An arginine on a surface loop of gamma-crystallin B, a protein of the eye lens, forms a salt bridge with the nanobody examined here. All structures, and all changes in binding, come from prediction and not from experiment.

Target sequence: MGKITFFEDRSFQGRCYECSSDCPNLQTYFSRCNSVRVDSGCWMLYERPNYQGHQYFLRRGEYPDYQQWMGFSDSIRSCCLIPQHSGTYRMRIYEKDDFRGQMSEITDDCLSLQDRFHFSEIHSLNVMEGCWVLYEMPSYRGRQYLLRPGEYRRYLDWGAANAKVGSFRRVMDFY

Starting nanobody: QVQLQESGGGLVQAGGSLRLSCAASGNTYILNLMGWYRQAPGKEREFVAAISRGGTTDYADSVKGRFTISRDNAKNTVYLQMNSLKPEDTAVYYCASFDFPYWGQGTQVTVSS

Predicted complex (target, then binder):
Amino acid sequence: MGKITFFEDRSFQGRCYECSSDCPNLQTYFSRCNSVRVDSGCWMLYERPNYQGHQYFLRRGEYPDYQQWMGFSDSIRSCCLIPQHSGTYRMRIYEKDDFRGQMSEITDDCLSLQDRFHFSEIHSLNVMEGCWVLYEMPSYRGRQYLLRPGEYRRYLDWGAANAKVGSFRRVMDFY
Amino acid sequence: QVQLQESGGGLVQAGGSLRLSCAASGNTYILNLMGWYRQAPGKEREFVAAISRGGTTDYADSVKGRFTISRDNAKNTVYLQMNSLKPEDTAVYYCASFDFPYWGQGTQVTVSS
């Protein structure tokens, strides 16, 4: 299991609540989230209950304000513990919907799709091993989307409003 | 644990230059992508520049051509050379890791007209 502590106020102040696994509804425990401490595991935080809305990937560490996880507000209403994975990481990214067009096999992090592959959009992808996070912009910036093993035949399948992807990385816990 | 310590901020006239440094200590071998954010009073924190361990750089449009990010992997230090400074560059500059939630305390840069 993991360990994450949510705090209502910045710098780990105010009312707090600790989770060790998935929580589909955090509303009953606090009304705002302005700092977070991750003691173990990798987590995806969600703006709304039931894993809806903006997504924010957090590794072990301290996040003294919501801008530290690139948050748009202090609204965090659900969270999940991302499964730990050992071994190889693999996914395939595709130029067009439904696994059509040019394919690239991915086994490592990418800081800039434009620099490495000379494109900035992914329309479908198949995650074979490990969990990944997609980012709208290069250098792990912009909107974030958790990818679990499985097929994603259109960008709507990972929760995105468009096909723009600037970077991606593996969900790895370093300790 | 990783600690980030900025230095090199100060007061400079428009058109001048400053060089910021960010020294990392602790488990620094896990740090790949590092760089800088800045925050002016009353504004949101803004991306400035980032550099990977391999030397790949990324810059905000507002600083391209004027700022240069570099790093010395042996010293675990990242540098931001700021040239042709403008009053709008006035801000607190924060060193940051983009891989992990490590941030410095910030260093003030003030550009007078």

Numbering runs sequentially along each chain, without an antibody scheme. The arginine is target R141, and its partner is binder D58 in CDR2. The binder's CDR3 reaches target R59, Y63, R169 and F174, while its framework residue W103 hydrogen-bonds to target Q68. The starting design is the first running best.

## F100→L and P101→R

Together, F100→L and P101→R in CDR3 are predicted to destabilize the complex greatly. Originally, F100 lies against target R59 and F174, and P101 against G61 and Y63. The variant cannot be placed reliably, so either the lost aromatic ring or the lost proline rigidity could be responsible.

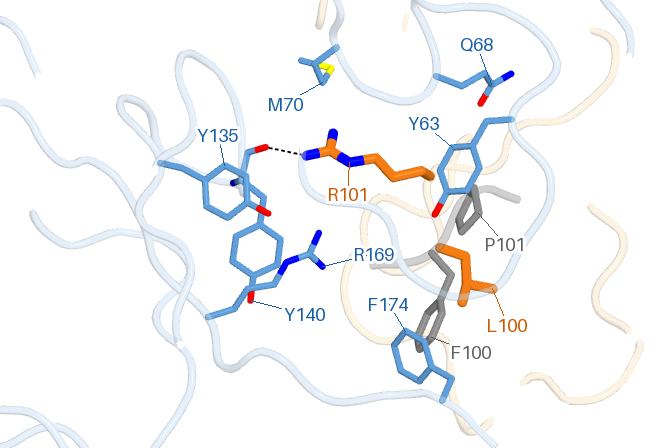
F100→L and P101→R near target Y63, R169 and F174, with old side chains gray, new ones orange and target residues blue. These views use one predicted model apiece and draw its polar contacts as dashes; a bond that most other predictions lack is treated as absent in the text.

## A50→L

The CDR2 substitution A50→L is expected to reduce affinity. The alanine only grazes target S139, and with leucine the binding arrangement becomes uncertain. There may be little room for a larger side chain.

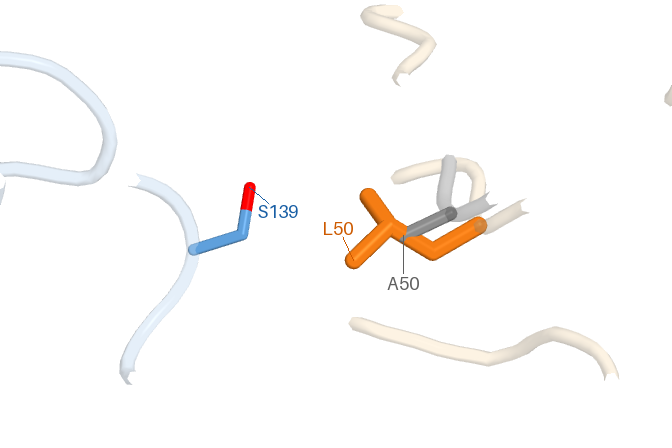
A50→L beside target S139.

## D58→L and F100→I

Pairing D58→L with F100→I is expected to reduce affinity sharply. Leucine can reproduce neither the aspartate's salt bridge to target R141 nor its hydrogen bond to S139, and isoleucine offers no ring to target F174. No dependable pose emerges, and the two effects cannot be separated.

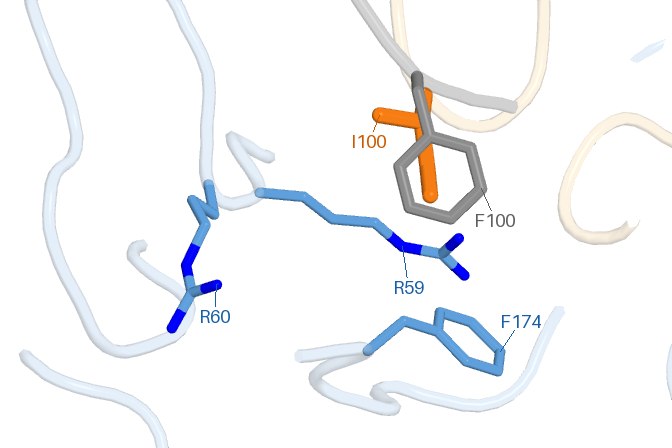
F100→I, overlaid on the earlier pose, with target R59, R60 and F174.

## D58→R

On its own, D58→R is predicted to destabilize the complex severely. The variant's position is unresolved, but a positive side chain would face target R141, plausibly turning attraction into repulsion.

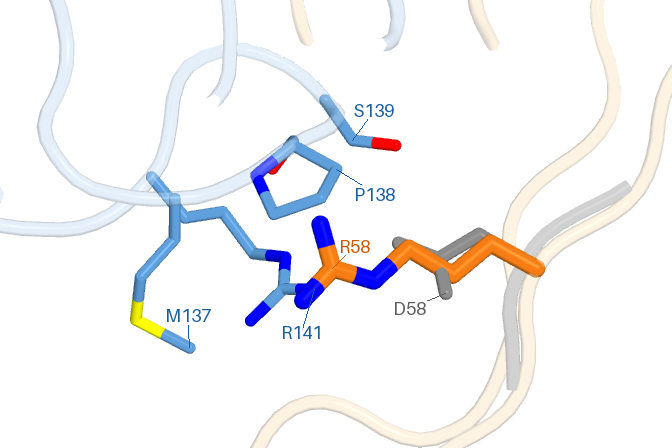
D58→R, overlaid on the earlier pose, with target P138, S139 and R141.

## D58→N

A large reduction in affinity is expected from D58→N. Asparagine keeps aspartate's size and can still hydrogen-bond, yet the variant finds no credible pose. This suggests that the charge pairing with target R141 matters.

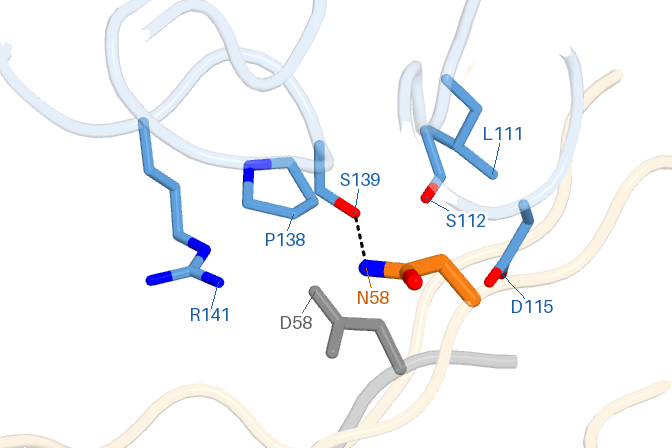
D58→N with target P138, S139 and R141.

## D99→A

In CDR3, D99→A is predicted to destabilize the complex, and the pose becomes doubtful. D99 hydrogen-bonds to target R169 through its backbone, which alanine retains, so this contact does not explain the result.

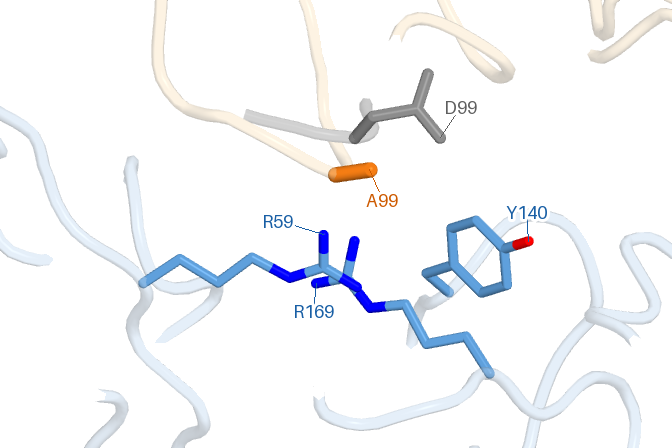
D99→A with target R59, Y140 and R169.

## S52→T and D58→N

Combining S52→T with D58→N in CDR2 is expected to reduce affinity greatly. S52 makes only marginal contact with target L111, and the variant has no reliable placement. Since D58→N fares similarly alone, little can be concluded about threonine.

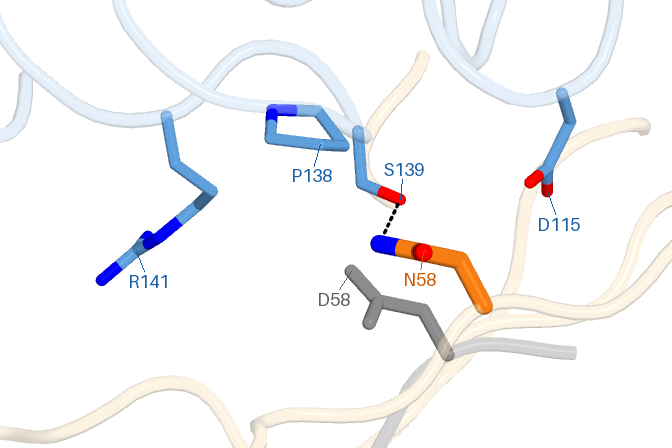
D58→N with target D115, S139 and R141.

## A50→E

With A50→E, the complex is predicted to be strongly destabilized. A long, charged side chain replaces the methyl group beside target S139, and no convincing pose remains. As with leucine, crowding is plausible, perhaps compounded by burial of a charge.

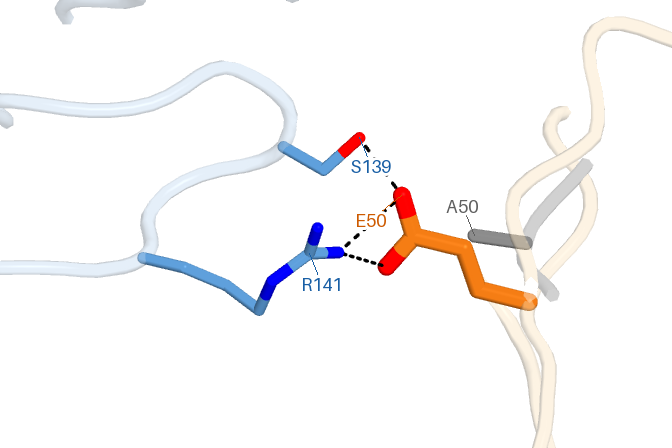
A50→E with target S139 and R141.

## D58→T

D58→T is expected to reduce affinity substantially and leaves the pose uncertain. Threonine's hydroxyl could in principle hydrogen-bond to target S139, but it cannot form a salt bridge with R141.

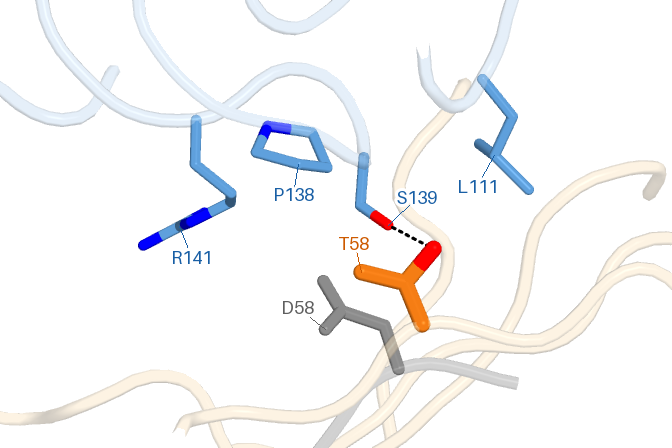
D58→T with target P138, S139 and R141.

## F100→Y

F100→Y is predicted to stabilize the complex greatly. Tyrosine keeps the contacts with target R59 and F174, adds R60 and Y175, and hydrogen-bonds to D173 and the backbone of F174. The added hydroxyl probably anchors the ring against the target's C-terminal tail. This variant becomes the running best.

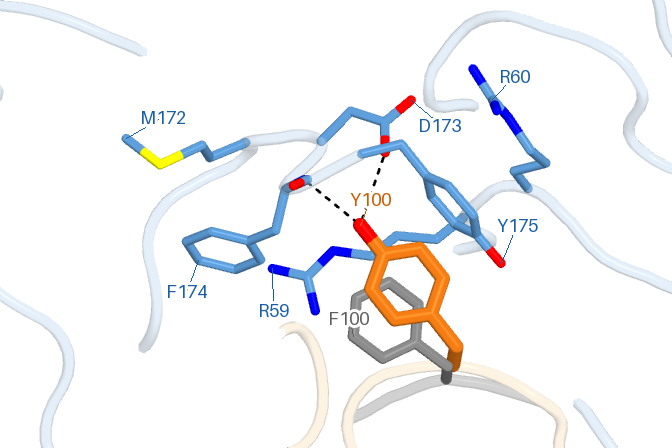
F100→Y with target R59, R60, D173, F174 and Y175.

## T57→I and F98→L

Introducing T57→I in CDR2 and F98→L in CDR3 is expected to reduce affinity sharply. T57 brushes target D115, whereas I57 has no persistent contact, and L98 preserves the backbone hydrogen bond to target R169. These small differences do not account for so large an effect.

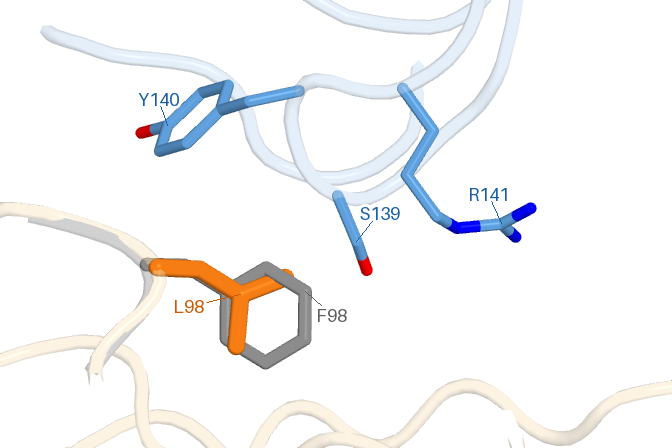
F98→L with target S139, Y140 and R141.

## Y29→S and L33→A

The CDR1 substitutions Y29→S and L33→A are together expected to enhance affinity. Position 29 gives up a faint contact with target F174. L33 rests against target L111, S139 and Y140, while A33 only skims L111 and Y140. In exchange, binder F47 gains contact with S139, and binder A50 and S52 settle against L111. Removing bulk may let CDR2 sit closer, although neither substitution is tested alone. Both enter the running best.

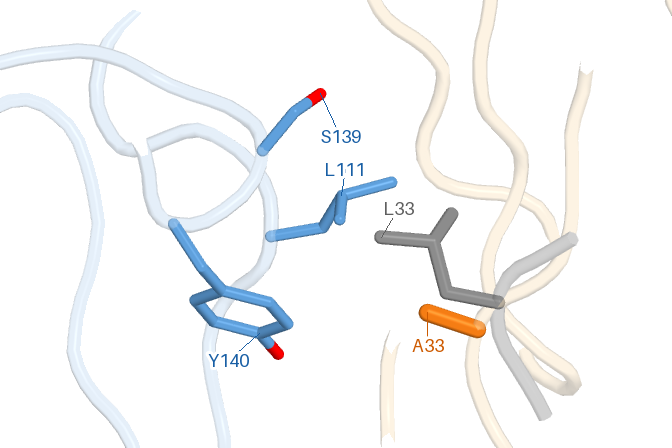
L33→A with target L111, S139 and Y140.

## N32→L and D58→Y

A major destabilization of the complex is predicted for N32→L with D58→Y. N32, in CDR1, lightly contacts target D109, while D58 now lies against P138 as well as bonding to S139 and R141. The variant cannot be positioned reliably. Losing the carboxylate could suffice, leaving the leucine's role unknown.

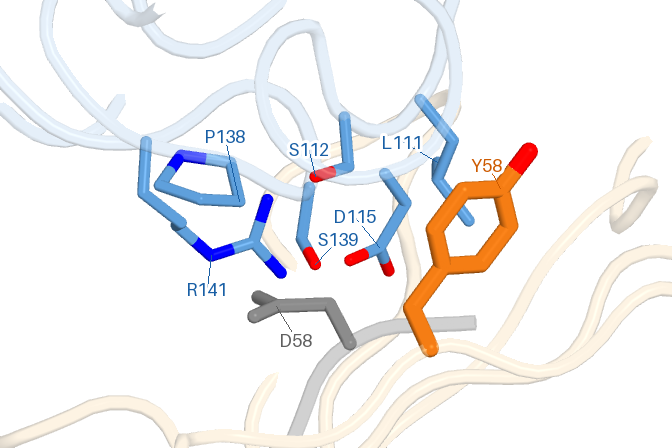
D58→Y with target P138, S139 and R141.

## T57→I and F98→L with S29 and A33

On the current background, T57→I and F98→L are expected to enhance affinity. Before and after, residue 57 makes a backbone hydrogen bond to target D115, and residue 98 lies against S139 and Y140 while its backbone bonds to R169. Unchanged contacts cannot explain the gain, but the reversal from the earlier attempt suggests that this pair depends on the CDR1 substitutions. Both join the running best.

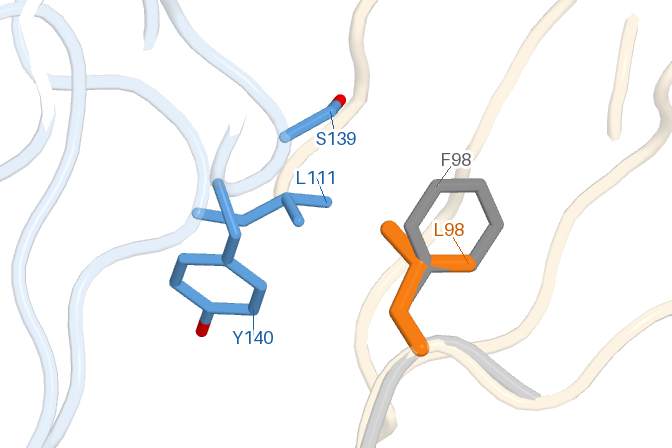
F98→L with target L111, S139 and Y140.

## I30→M and D58→E

Together, I30→M and D58→E are predicted to destabilize the complex markedly. In CDR1, methionine keeps isoleucine's contacts with target F174 and Y175. Glutamate stays against P138 but hydrogen-bonds to S112, abandoning S139 and R141. Binder A50 and S52 also lose target L111, and binder T56 loses S112. The longer acid may displace CDR2, though methionine could contribute.

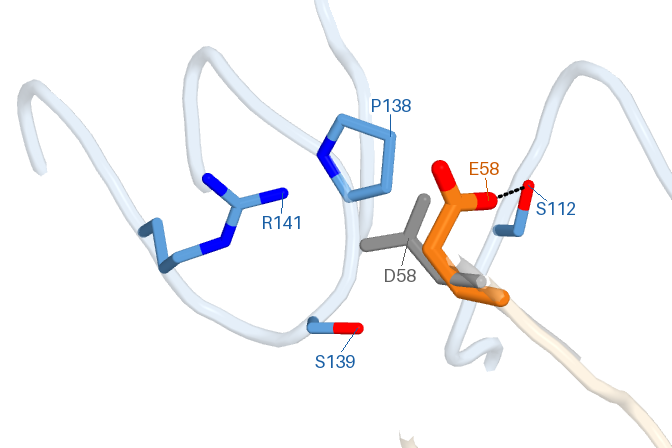
D58→E with target S112, P138, S139 and R141.

## I30→S and Y100→L

Affinity is expected to fall with I30→S and Y100→L. Serine keeps target F174 but loses Y175. Leucine retains R59 and F174 while giving up R60, Y175 and both of tyrosine's hydrogen bonds, and binder Y102 no longer bonds to Y175. Both substitutions probably loosen the hold on the tail.

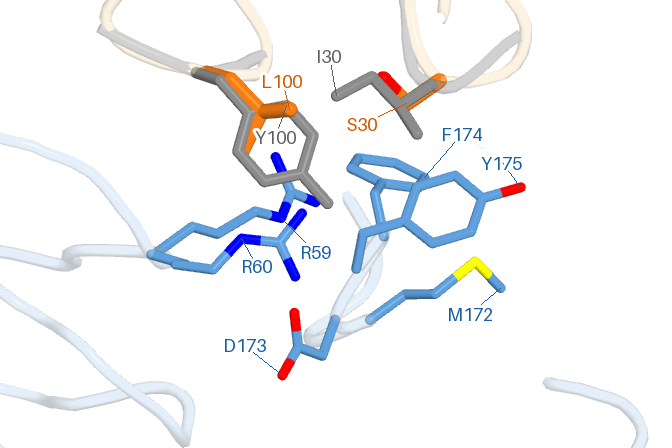
I30→S and Y100→L with target R59, D173, F174 and Y175.

## I57→L and Y100→R

The pair I57→L and Y100→R is predicted to destabilize the complex. L57 keeps the backbone bond to target D115. R100 contacts R59, R60 and F174, but exchanges tyrosine's hydrogen bonds for one to the backbone of R60, close to that residue's positive charge. Binder residues 30, 100 and 102 all lose target Y175. Arginine is the likelier cause, although it is not isolated.

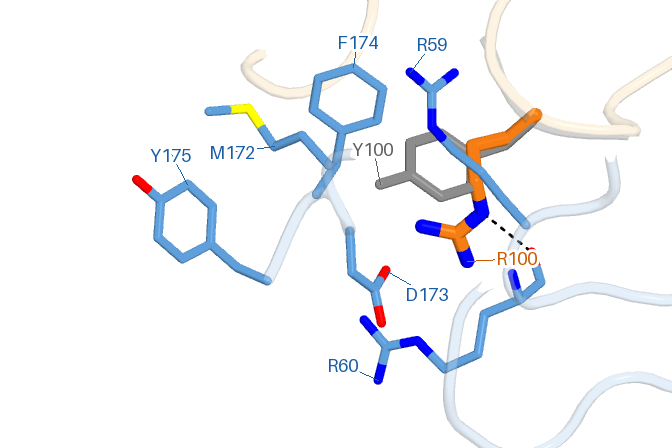
Y100→R with target R59, R60, D173, F174 and Y175.

## What the predictions favor

The best design carries Y29→S, L33→A, T57→I, F98→L and F100→Y. It has a confidently modelled interface and is expected to bind far more strongly than the starting nanobody.

Final sequence: QVQLQESGGGLVQAGGSLRLSCAASGNTSILNAMGWYRQAPGKEREFVAAISRGGTIDYADSVKGRFTISRDNAKNTVYLQMNSLKPEDTAVYYCASLDYPYWGQGTQVTVSS

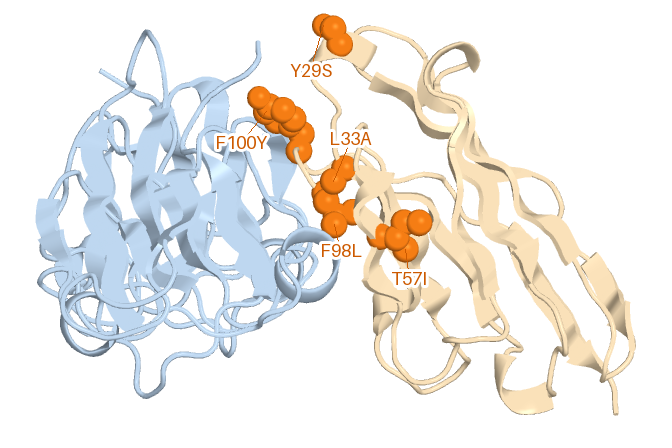
The final complex, target pale blue and binder pale orange, with side chains that differ from the start as orange spheres.

The predictions favor two anchors. Binder position 58 needs aspartate, whose charge and length appear to suit target S139 and R141. Position 100 prefers tyrosine, which offers a ring to target R59, R60, F174 and Y175 and hydrogen bonds to the tail, supported by binder I30 and Y102.

Around target L111 and S139, compact side chains are favored: alanine at 50, and alanine at 33 when paired with serine at 29. I57 and L98 help as a pair only on that background. Binder P101 and W103 complete the interface at target Y63 and Q68, and D99 is better kept than trimmed to alanine. The changes to avoid are neutral, positive or longer residues at 58, bulk at 50, and aliphatic or positive residues at 100, although several of these are tested only in combination.